A leucine at the end of a helix, flanked by an aspartate and a glycine, marks this site on thymidylate synthase from Lactobacillaceae. It offers a small nonpolar foothold among charged neighbors, and the binder that addresses it is a 119-residue nanobody.

Target sequence: MSIKRPQNFLKISSRDDFRQWLAKNYNQASECWIIVKRGVPKGNNHFWYIDAVEEAMCFGWIDSTYKVITPGQPAAQRFVPRKPGSIWSELNKARCIRMEDLGRMTEAGRAKLPNMDPALFKIDKRIKRALKRRPGAWEFFCNCPPLYQRVRVDTIQIKSNQPKLFRSRMTKFANACRDHKLIGQWNDGGRLSNIYK

Starting nanobody: EVQLVESGGGVVQPGGSLRLSCAASGSISSIGYMAWYRQAPGKQRELVALINIEDYILSADSVKGRFTISRVNAKDTVYLQMNSLRPEDTALYYCYMKPPRSWGGGGYWGQGTLVTVSS

Predicted complex (target, then binder):
Amino acid sequence: MSIKRPQNFLKISSRDDFRQWLAKNYNQASECWIIVKRGVPKGNNHFWYIDAVEEAMCFGWIDSTYKVITPGQPAAQRFVPRKPGSIWSELNKARCIRMEDLGRMTEAGRAKLPNMDPALFKIDKRIKRALKRRPGAWEFFCNCPPLYQRVRVDTIQIKSNQPKLFRSRMTKFANACRDHKLIGQWNDGGRLSNIYK
Amino acid sequence: EVQLVESGGGVVQPGGSLRLSCAASGSISSIGYMAWYRQAPGKQRELVALINIEDYILSADSVKGRFTISRVNAKDTVYLQMNSLRPEDTALYYCYMKPPRSWGGGGYWGQGTLVTVSS
């Protein structure tokens, strides 16, 4: 069988270097691989995974595979052009809004955006029912930040074709709301705090 | 409810310099970026330069090396230092302020300040 070799393994250490490469190559290259720091961003002293995601979406690119290319070396993050008609998470829509707000978005990135109308987001009736059946959970949910609502509900609804996983995520989320607790990552370490505010 | 006040326009000879300023006031909760645009007669409005809250700067190729955008620390004020001015820089220069997006909303425009470069 053929062996696919990684293309464009970039030796860069900052989001500005990545942006420079994207500006020159976004419409000519089919992939790149970079080394980034994983986790929730804290400060600006690293090239964070989320920094790279932000720059990539400004040019219509998206993260994909994360793997060790060379044994004994750090894992690399792959980025590729976003395919037409691909599914957009609520978290990634919020990231694009942030990039527009900061003036970083380009026409290449705008060309790949879905319908960004916030009114298109709907909450599955099963999730509403689960929240309303638990004392105080619906009220807590309604007072949560709007982005939190979107991101958490999105992570449940994406599993609508997997009934056991859907119910498990829904139950965990509804119980957290009853207990007045936020769960999961939803705002990129605070970067997205003002989206839909 | 947000007002942008531009100043610093005028008439200058080719090769001269001008410094534009723009102060934002009113009910400002936060700023995403501030920018300068310009519009020459019969042409479309074009971005000259922007600076965002994280100090990222973008400038049009036609002004790189000649124009510098900056902002004053902790103020809602931006400047455009224009050096080596050319007749083709003659335009009405507009300040623009983009707040972070919430549900709806665009940005705010100033009334403009005229820059004329004539020999």

All structures and binding effects described here are computed, not measured. Residues are numbered sequentially along each chain, without an antibody numbering scheme.

At the start, the nanobody's CDR1 and CDR2 loops cover the target's Leu102 and Gly103 and reach the nearby arginines, while CDR3 meets the target's Asp101. Each step edits the baseline, the best design so far.

## Step 1: Tyr56 and Pro100

The binder's edits are tyrosine 56 to isoleucine and proline 100 to tyrosine. Tyr56, in CDR2, hydrogen-bonds to the target's Arg19 and lies against Arg19 and Arg104. Pro100, in CDR3, rests on the target's Asp101.

Here the edits lower predicted binding sharply, and the baseline stands. The variant has no reliable placement on the target, so either edit could be responsible.

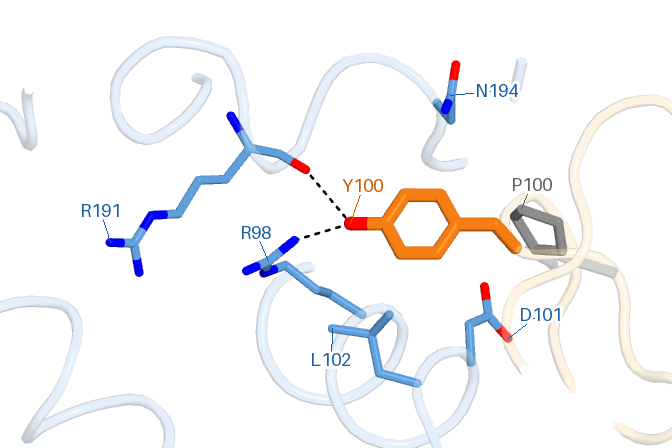
Proline 100 to tyrosine near the target's Asp101, Arg191 and Asn194, with the old side chain gray, the new one orange and target residues blue. Dashes in these pictures mark polar contacts in a single prediction; the text goes by what most predictions agree on, which may be fewer bonds.

## Step 2: Glu54 and Pro100

The binder changes glutamate 54 to lysine and proline 100 to glycine. Glu54, in CDR2, forms a salt bridge with the target's Arg98 and touches Leu102; Pro100 meets Asp101.

With these edits, predicted binding weakens greatly, and both are dropped. No dependable complex emerges. Lysine would set a positive charge against an arginine, a plausible cost, though glycine may also loosen CDR3.

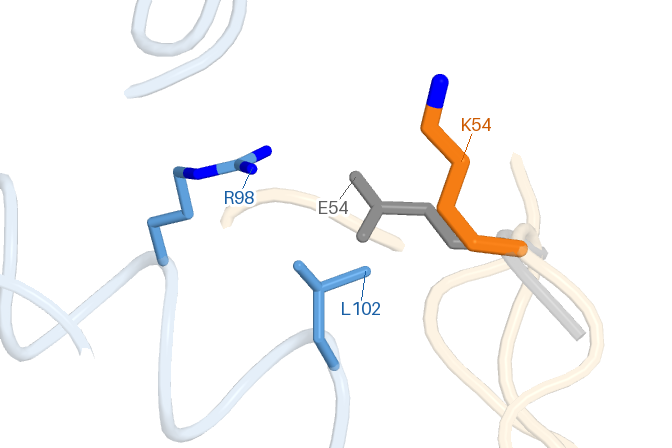
Glutamate 54 to lysine, laid onto the earlier pose, beside the target's Arg98 and Leu102.

## Step 3: Tyr33 and Pro100

This step takes the binder's tyrosine 33 to glutamate and proline 100 to methionine. Tyr33, in CDR1, covers the target's Leu102 and Gly103, while Pro100 adjoins Asp101.

The pair appears highly detrimental to predicted binding and is discarded. The variant's position is uncertain, but trading a broad ring for a charge probably removes useful nonpolar cover.

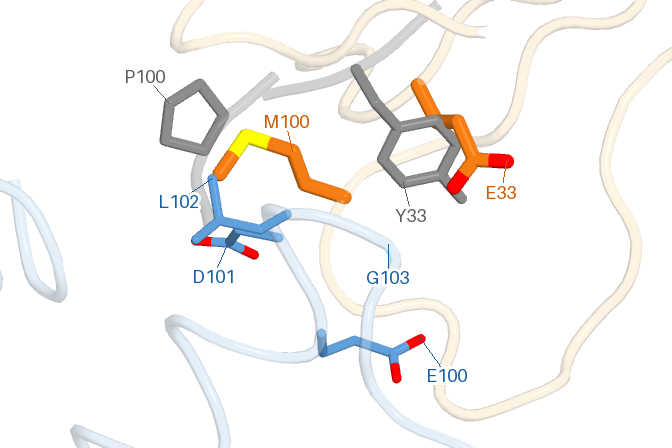
Tyrosine 33 to glutamate and proline 100 to methionine, with the target's Glu100 through Gly103.

## Step 4: Leu50 and Pro100

The binder's edits are leucine 50 to threonine and proline 100 to asparagine. Leu50, in CDR2, sits against the target's Gly103, and Pro100 against Asp101.

Predicted binding is far down against the baseline, which stays. The complex cannot be placed with confidence. Glycine leaves its backbone open to close packing, and threonine may be too short to reach it.

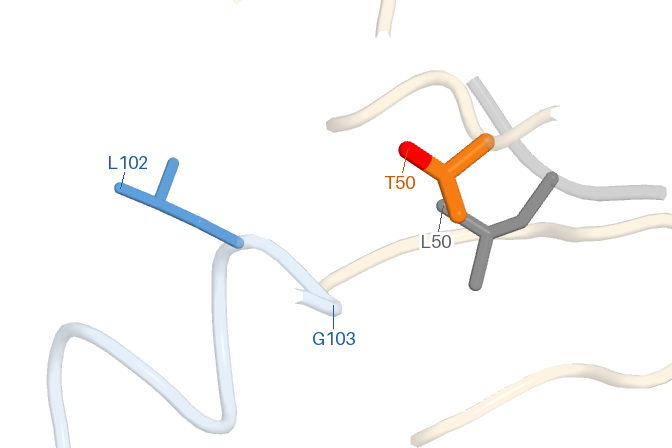
Leucine 50 to threonine near the target's Leu102 and Gly103.

## Step 5: Tyr56 and Arg101

The binder changes tyrosine 56 to serine and arginine 101 to serine. Tyr56 contacts the target's Arg19 and Arg104. Arg101, in CDR3, hydrogen-bonds to the target's Asp101 through its own backbone.

Here the edits raise predicted binding, and both enter the baseline. The binder's Ser101 keeps the backbone bond and adds a side-chain hydrogen bond to Asp101. Ser56 hydrogen-bonds to the target's Arg104, and the binder's Leu58 now settles against Arg19 and Arg104. A short hydroxyl seems well suited to a carboxylate so near the backbone, although the gain belongs to the pair.

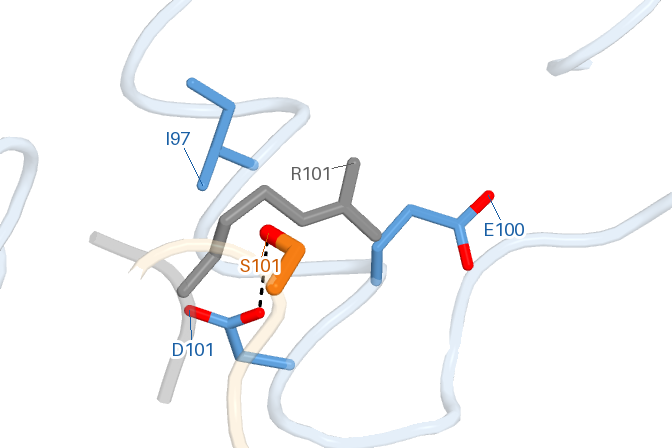
Arginine 101 to serine beside the target's Ile97, Glu100 and Asp101.

## Step 6: Leu58 and Ser101

This step takes the binder's leucine 58 to asparagine and serine 101 to threonine. Leu58, in CDR2, leans on the target's Arg19 and Arg104; Ser101 bonds twice to Asp101.

With these edits, predicted binding weakens markedly, so neither is kept. Asn58 finds no lasting contact, and Thr101 only grazes the target's Ile97 and Asp101. Threonine retains a hydroxyl, but its extra methyl may spoil the hydrogen-bond geometry.

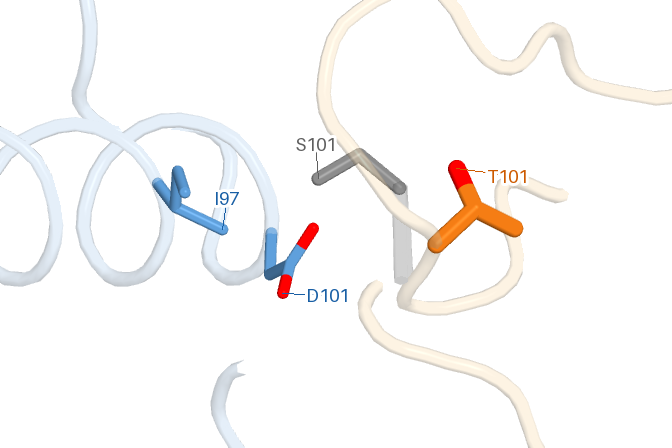
Serine 101 to threonine near the target's Ile97 and Asp101.

## Step 7: Leu50 and Glu54

The binder's edits are leucine 50 to histidine and glutamate 54 to aspartate. Leu50 touches the target's Gly103, and Glu54 pairs with Arg98 while contacting Leu102.

The combination appears very harmful to predicted binding and is set aside. No trustworthy arrangement results. Aspartate keeps the charge but shortens its reach, and histidine, like threonine before it, may replace leucine's nonpolar surface poorly.

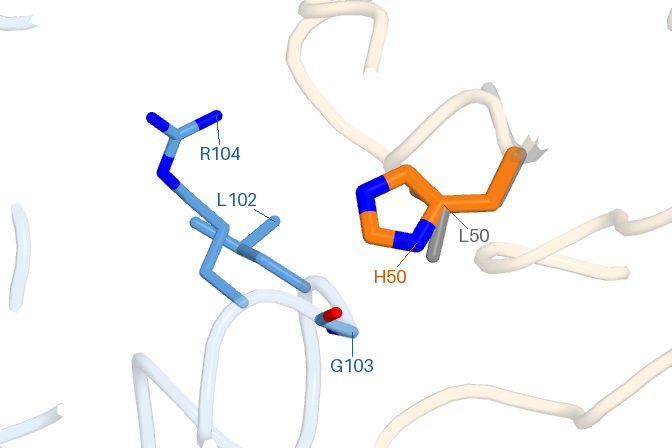
Leucine 50 to histidine, laid onto the earlier pose, near the target's Leu102, Gly103 and Arg104.

## Step 8: Tyr33 and Ser101

The binder changes tyrosine 33 to asparagine and serine 101 to proline. Tyr33 lies over the target's Leu102 and Gly103, and Ser101 holds Asp101.

Predicted binding falls far below the baseline, which is retained. The fit is unresolved. Proline has neither a backbone NH nor a hydroxyl to offer the aspartate, and asparagine lacks tyrosine's ring, so both may contribute.

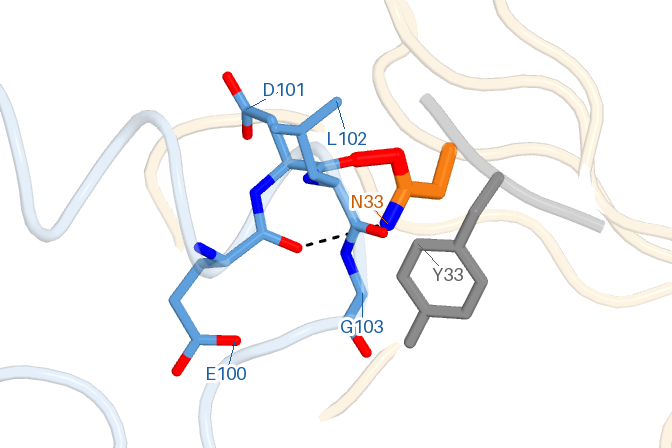
Tyrosine 33 to asparagine with the target's Glu100 through Gly103.

## Step 9: Gly32 and Asn52

This step takes the binder's glycine 32 to asparagine and asparagine 52 to valine. Gly32, in CDR1, brushes the target's Asp101 and Leu102. Asn52, in CDR2, both contacts Leu102 and hydrogen-bonds to its backbone.

Here the edits lower predicted binding steeply and are dropped. The variant gives no credible complex. Valine's side chain cannot supply that hydrogen bond, and any side chain at position 32 might crowd the interface.

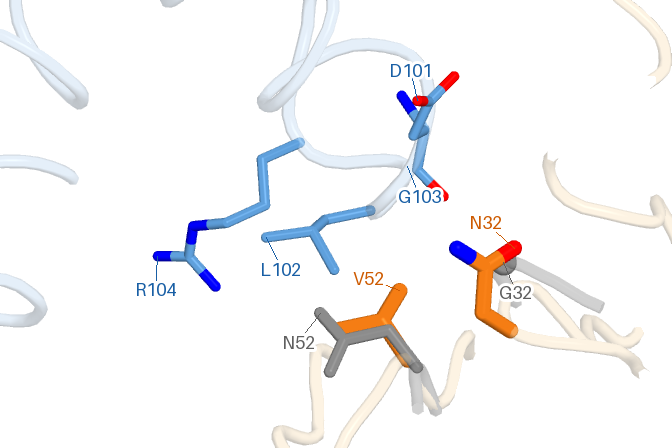
Asparagine 52 to valine and glycine 32 to asparagine, laid onto the earlier pose, beside the target's Asp101 through Arg104.

## Step 10: Asn52 and Ser101

The binder's edits are asparagine 52 to methionine and serine 101 to isoleucine. Asn52 bonds to the backbone of the target's Leu102, and Ser101 to Asp101.

With these edits, predicted binding weakens severely; the baseline stays. Placement is again uncertain. Both replacements are nonpolar, and they probably leave polar target atoms without partners.

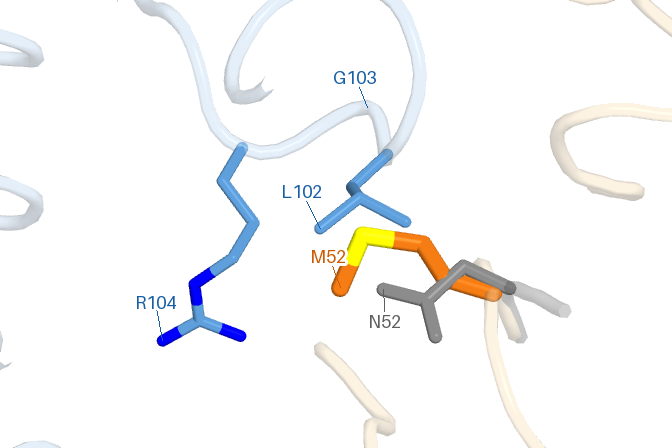
Asparagine 52 to methionine, laid onto the earlier pose, near the target's Leu102, Gly103 and Arg104.

## Step 11: Asn52 and Ser102

The binder changes asparagine 52 to lysine and serine 102 to asparagine. Asn52 engages the target's Leu102, while the binder's Ser102, in CDR3, only skims Asp101 and Asn194.

The pair appears strongly detrimental to predicted binding and is not kept. There is no dependable structure to inspect. Lysine can donate hydrogen bonds, but may be too long and too positive for a spot near the target's arginines.

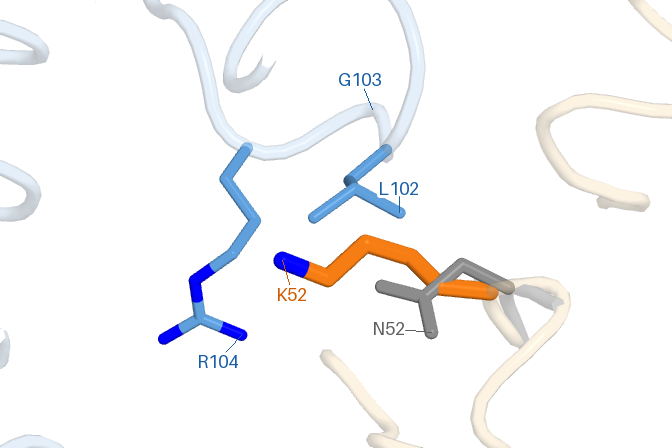
Asparagine 52 to lysine, laid onto the earlier pose, near the target's Leu102, Gly103 and Arg104.

## Step 12: Tyr33 and Pro100

This step takes the binder's tyrosine 33 to asparagine and proline 100 to histidine. Tyr33 covers the target's Leu102 and Gly103; Pro100 touches Asp101.

Predicted binding is down heavily against the baseline, and the edits are discarded. No reliable fit emerges. Asn33 has now fared poorly with two different partners, which casts suspicion on the loss of the ring without isolating it.

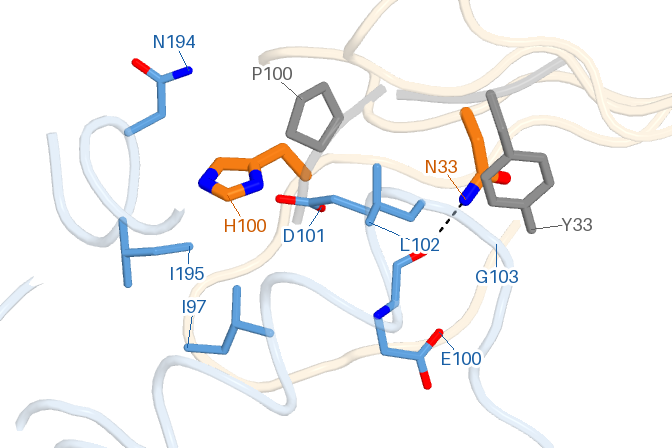
Tyrosine 33 to asparagine and proline 100 to histidine, with target residues including Asp101, Leu102, Gly103 and Asn194.

## Step 13: Ser56 and Pro100

The binder's edits are serine 56 to phenylalanine and proline 100 to arginine. Ser56 hydrogen-bonds to the target's Arg104, and Pro100 rests on Asp101.

Here the edits raise predicted binding, and both join the baseline. Phe56 lies against the target's Arg19 and Arg104, taking over from the binder's Leu58; aromatic faces generally suit arginine's flat, charged tip. Arg100 hydrogen-bonds to the target's Asn194. Elsewhere, the binder's Glu54 leaves Leu102 and gains a salt bridge to Arg104, while its Tyr33 packs against Asp101 and its Lys98 forms a salt bridge with that aspartate.

Proline is therefore not essential at position 100. The earlier replacements may have lacked arginine's reach or suffered from their companion edits.

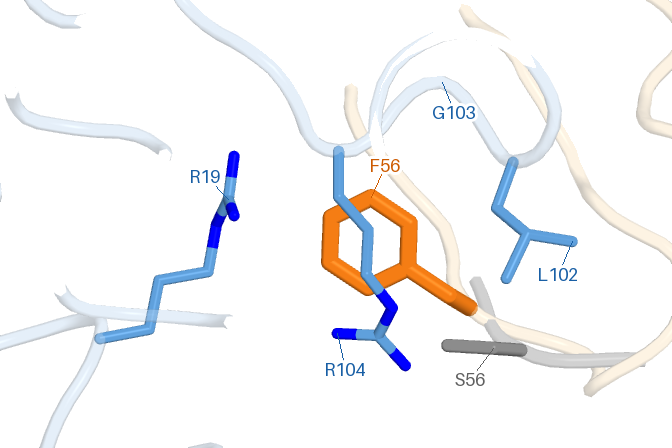
Serine 56 to phenylalanine with the target's Arg19, Leu102, Gly103 and Arg104.

## Step 14: Phe56 and Ser102

The binder changes phenylalanine 56 to leucine and serine 102 to aspartate. Phe56 contacts the target's Arg19 and Arg104. In this baseline, Ser102 sits against the target's Tyr196, with a hydrogen bond between their backbones.

With these edits, predicted binding weakens greatly, and neither is carried forward. Leu56 reaches only Arg104, and the binder's Asp102 hardly meets Tyr196 or Lys197. The binder's Ser101 loses a backbone bond to Asn194, and its Trp103 shifts from Tyr196 toward the target's Met116 and Asp117. Aspartate may disturb the close fit of CDR3, with the lost ring a possible further cost.

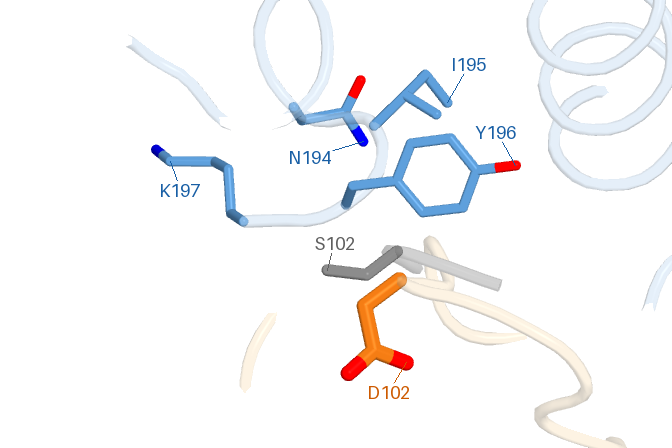
Serine 102 to aspartate beside the target's Asn194 through Lys197.

## Step 15: Phe56 and Gly104

This step takes the binder's phenylalanine 56 to tyrosine and glycine 104 to asparagine. Phe56 meets the target's Arg19 and Arg104, and Gly104, in CDR3, lightly touches Ile97.

The pair appears detrimental to predicted binding, so the baseline stands. Tyr56 keeps both arginine contacts and adds a hydrogen bond to Arg19, but Asn104 makes no stable contact. The binder's Glu54 loses its bridge to Arg104, Arg100 its bond to Asn194, and Ser101 its side-chain bond to Asp101. Replacing glycine may reshape CDR3, though the tyrosine cannot be ruled out.

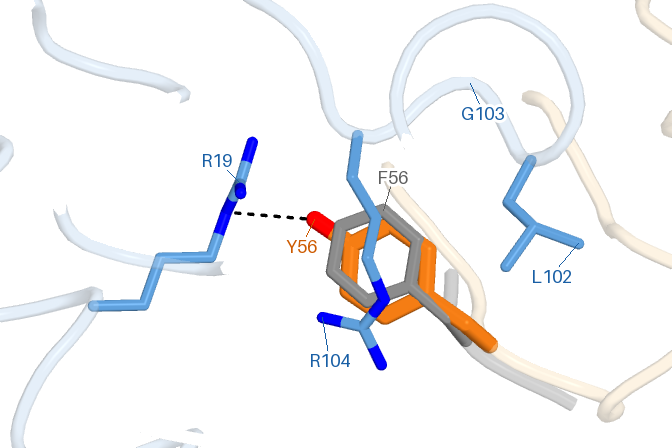
Phenylalanine 56 to tyrosine with the target's Arg19, Leu102, Gly103 and Arg104.

## Step 16: Tyr33 and Asn52

The binder's edits are tyrosine 33 to lysine and asparagine 52 to glutamine. Tyr33 spans the target's Asp101, Leu102 and Gly103, and Asn52 bonds to the Leu102 backbone.

Predicted binding is far down against the baseline, and both edits are dropped. The complex is poorly defined. Lysine offers no ring, and glutamine keeps the amide but may overshoot its partner.

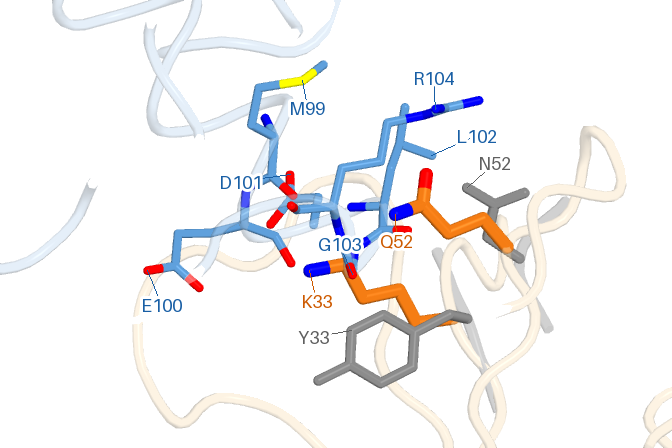
Tyrosine 33 to lysine and asparagine 52 to glutamine, laid onto the earlier pose, near the target's Met99 through Arg104.

## What the site asks for

The best design comes from step 13 and differs from the start by Phe56, Arg100 and Ser101. Its interface is modelled with confidence, and its predicted binding is far better than the starting design's.

Final nanobody: EVQLVESGGGVVQPGGSLRLSCAASGSISSIGYMAWYRQAPGKQRELVALINIEDFILSADSVKGRFTISRVNAKDTVYLQMNSLRPEDTALYYCYMKPRSSWGGGGYWGQGTLVTVSS

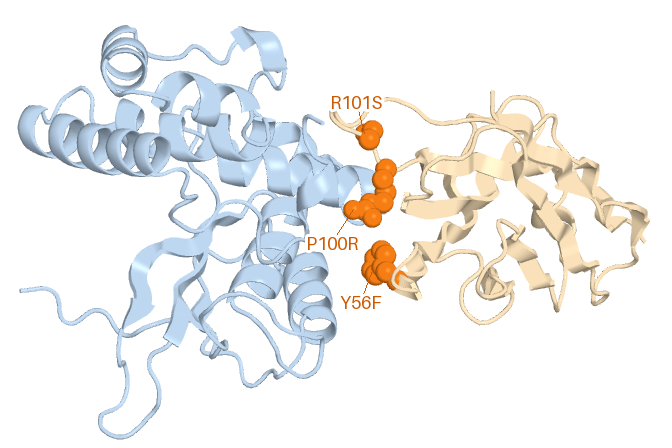
The whole final complex, with the target pale blue, the binder pale orange and the side chains that differ from the start as orange spheres.

Because every step pairs two edits, single-position preferences remain inferences. Over the target's Leu102 and Gly103, the predictions favor an aromatic ring at binder position 33, a nonpolar leucine at 50 and a short amide at 52. For the target's arginines, they favor glutamate at 54, bridging Arg98 and Arg104, and a phenyl ring at 56, against Arg19 and Arg104.

In CDR3, the favored design holds the target's Asp101 with lysine at 98 and a small hydroxyl at 101. Its Arg100 and the backbone of Ser101 bond to the target's Asn194, its Ser102 pairs with Tyr196, and its Trp103 rests on Tyr196 and Pro118.

The predictions argue against removing the ring at binder position 33, placing polar groups at 50, replacing the asparagine at 52, or reversing or shortening the charged side chain at 54. They also discourage enlarging the small residues at 32, 101, 102 and 104, even with a similar chemical group.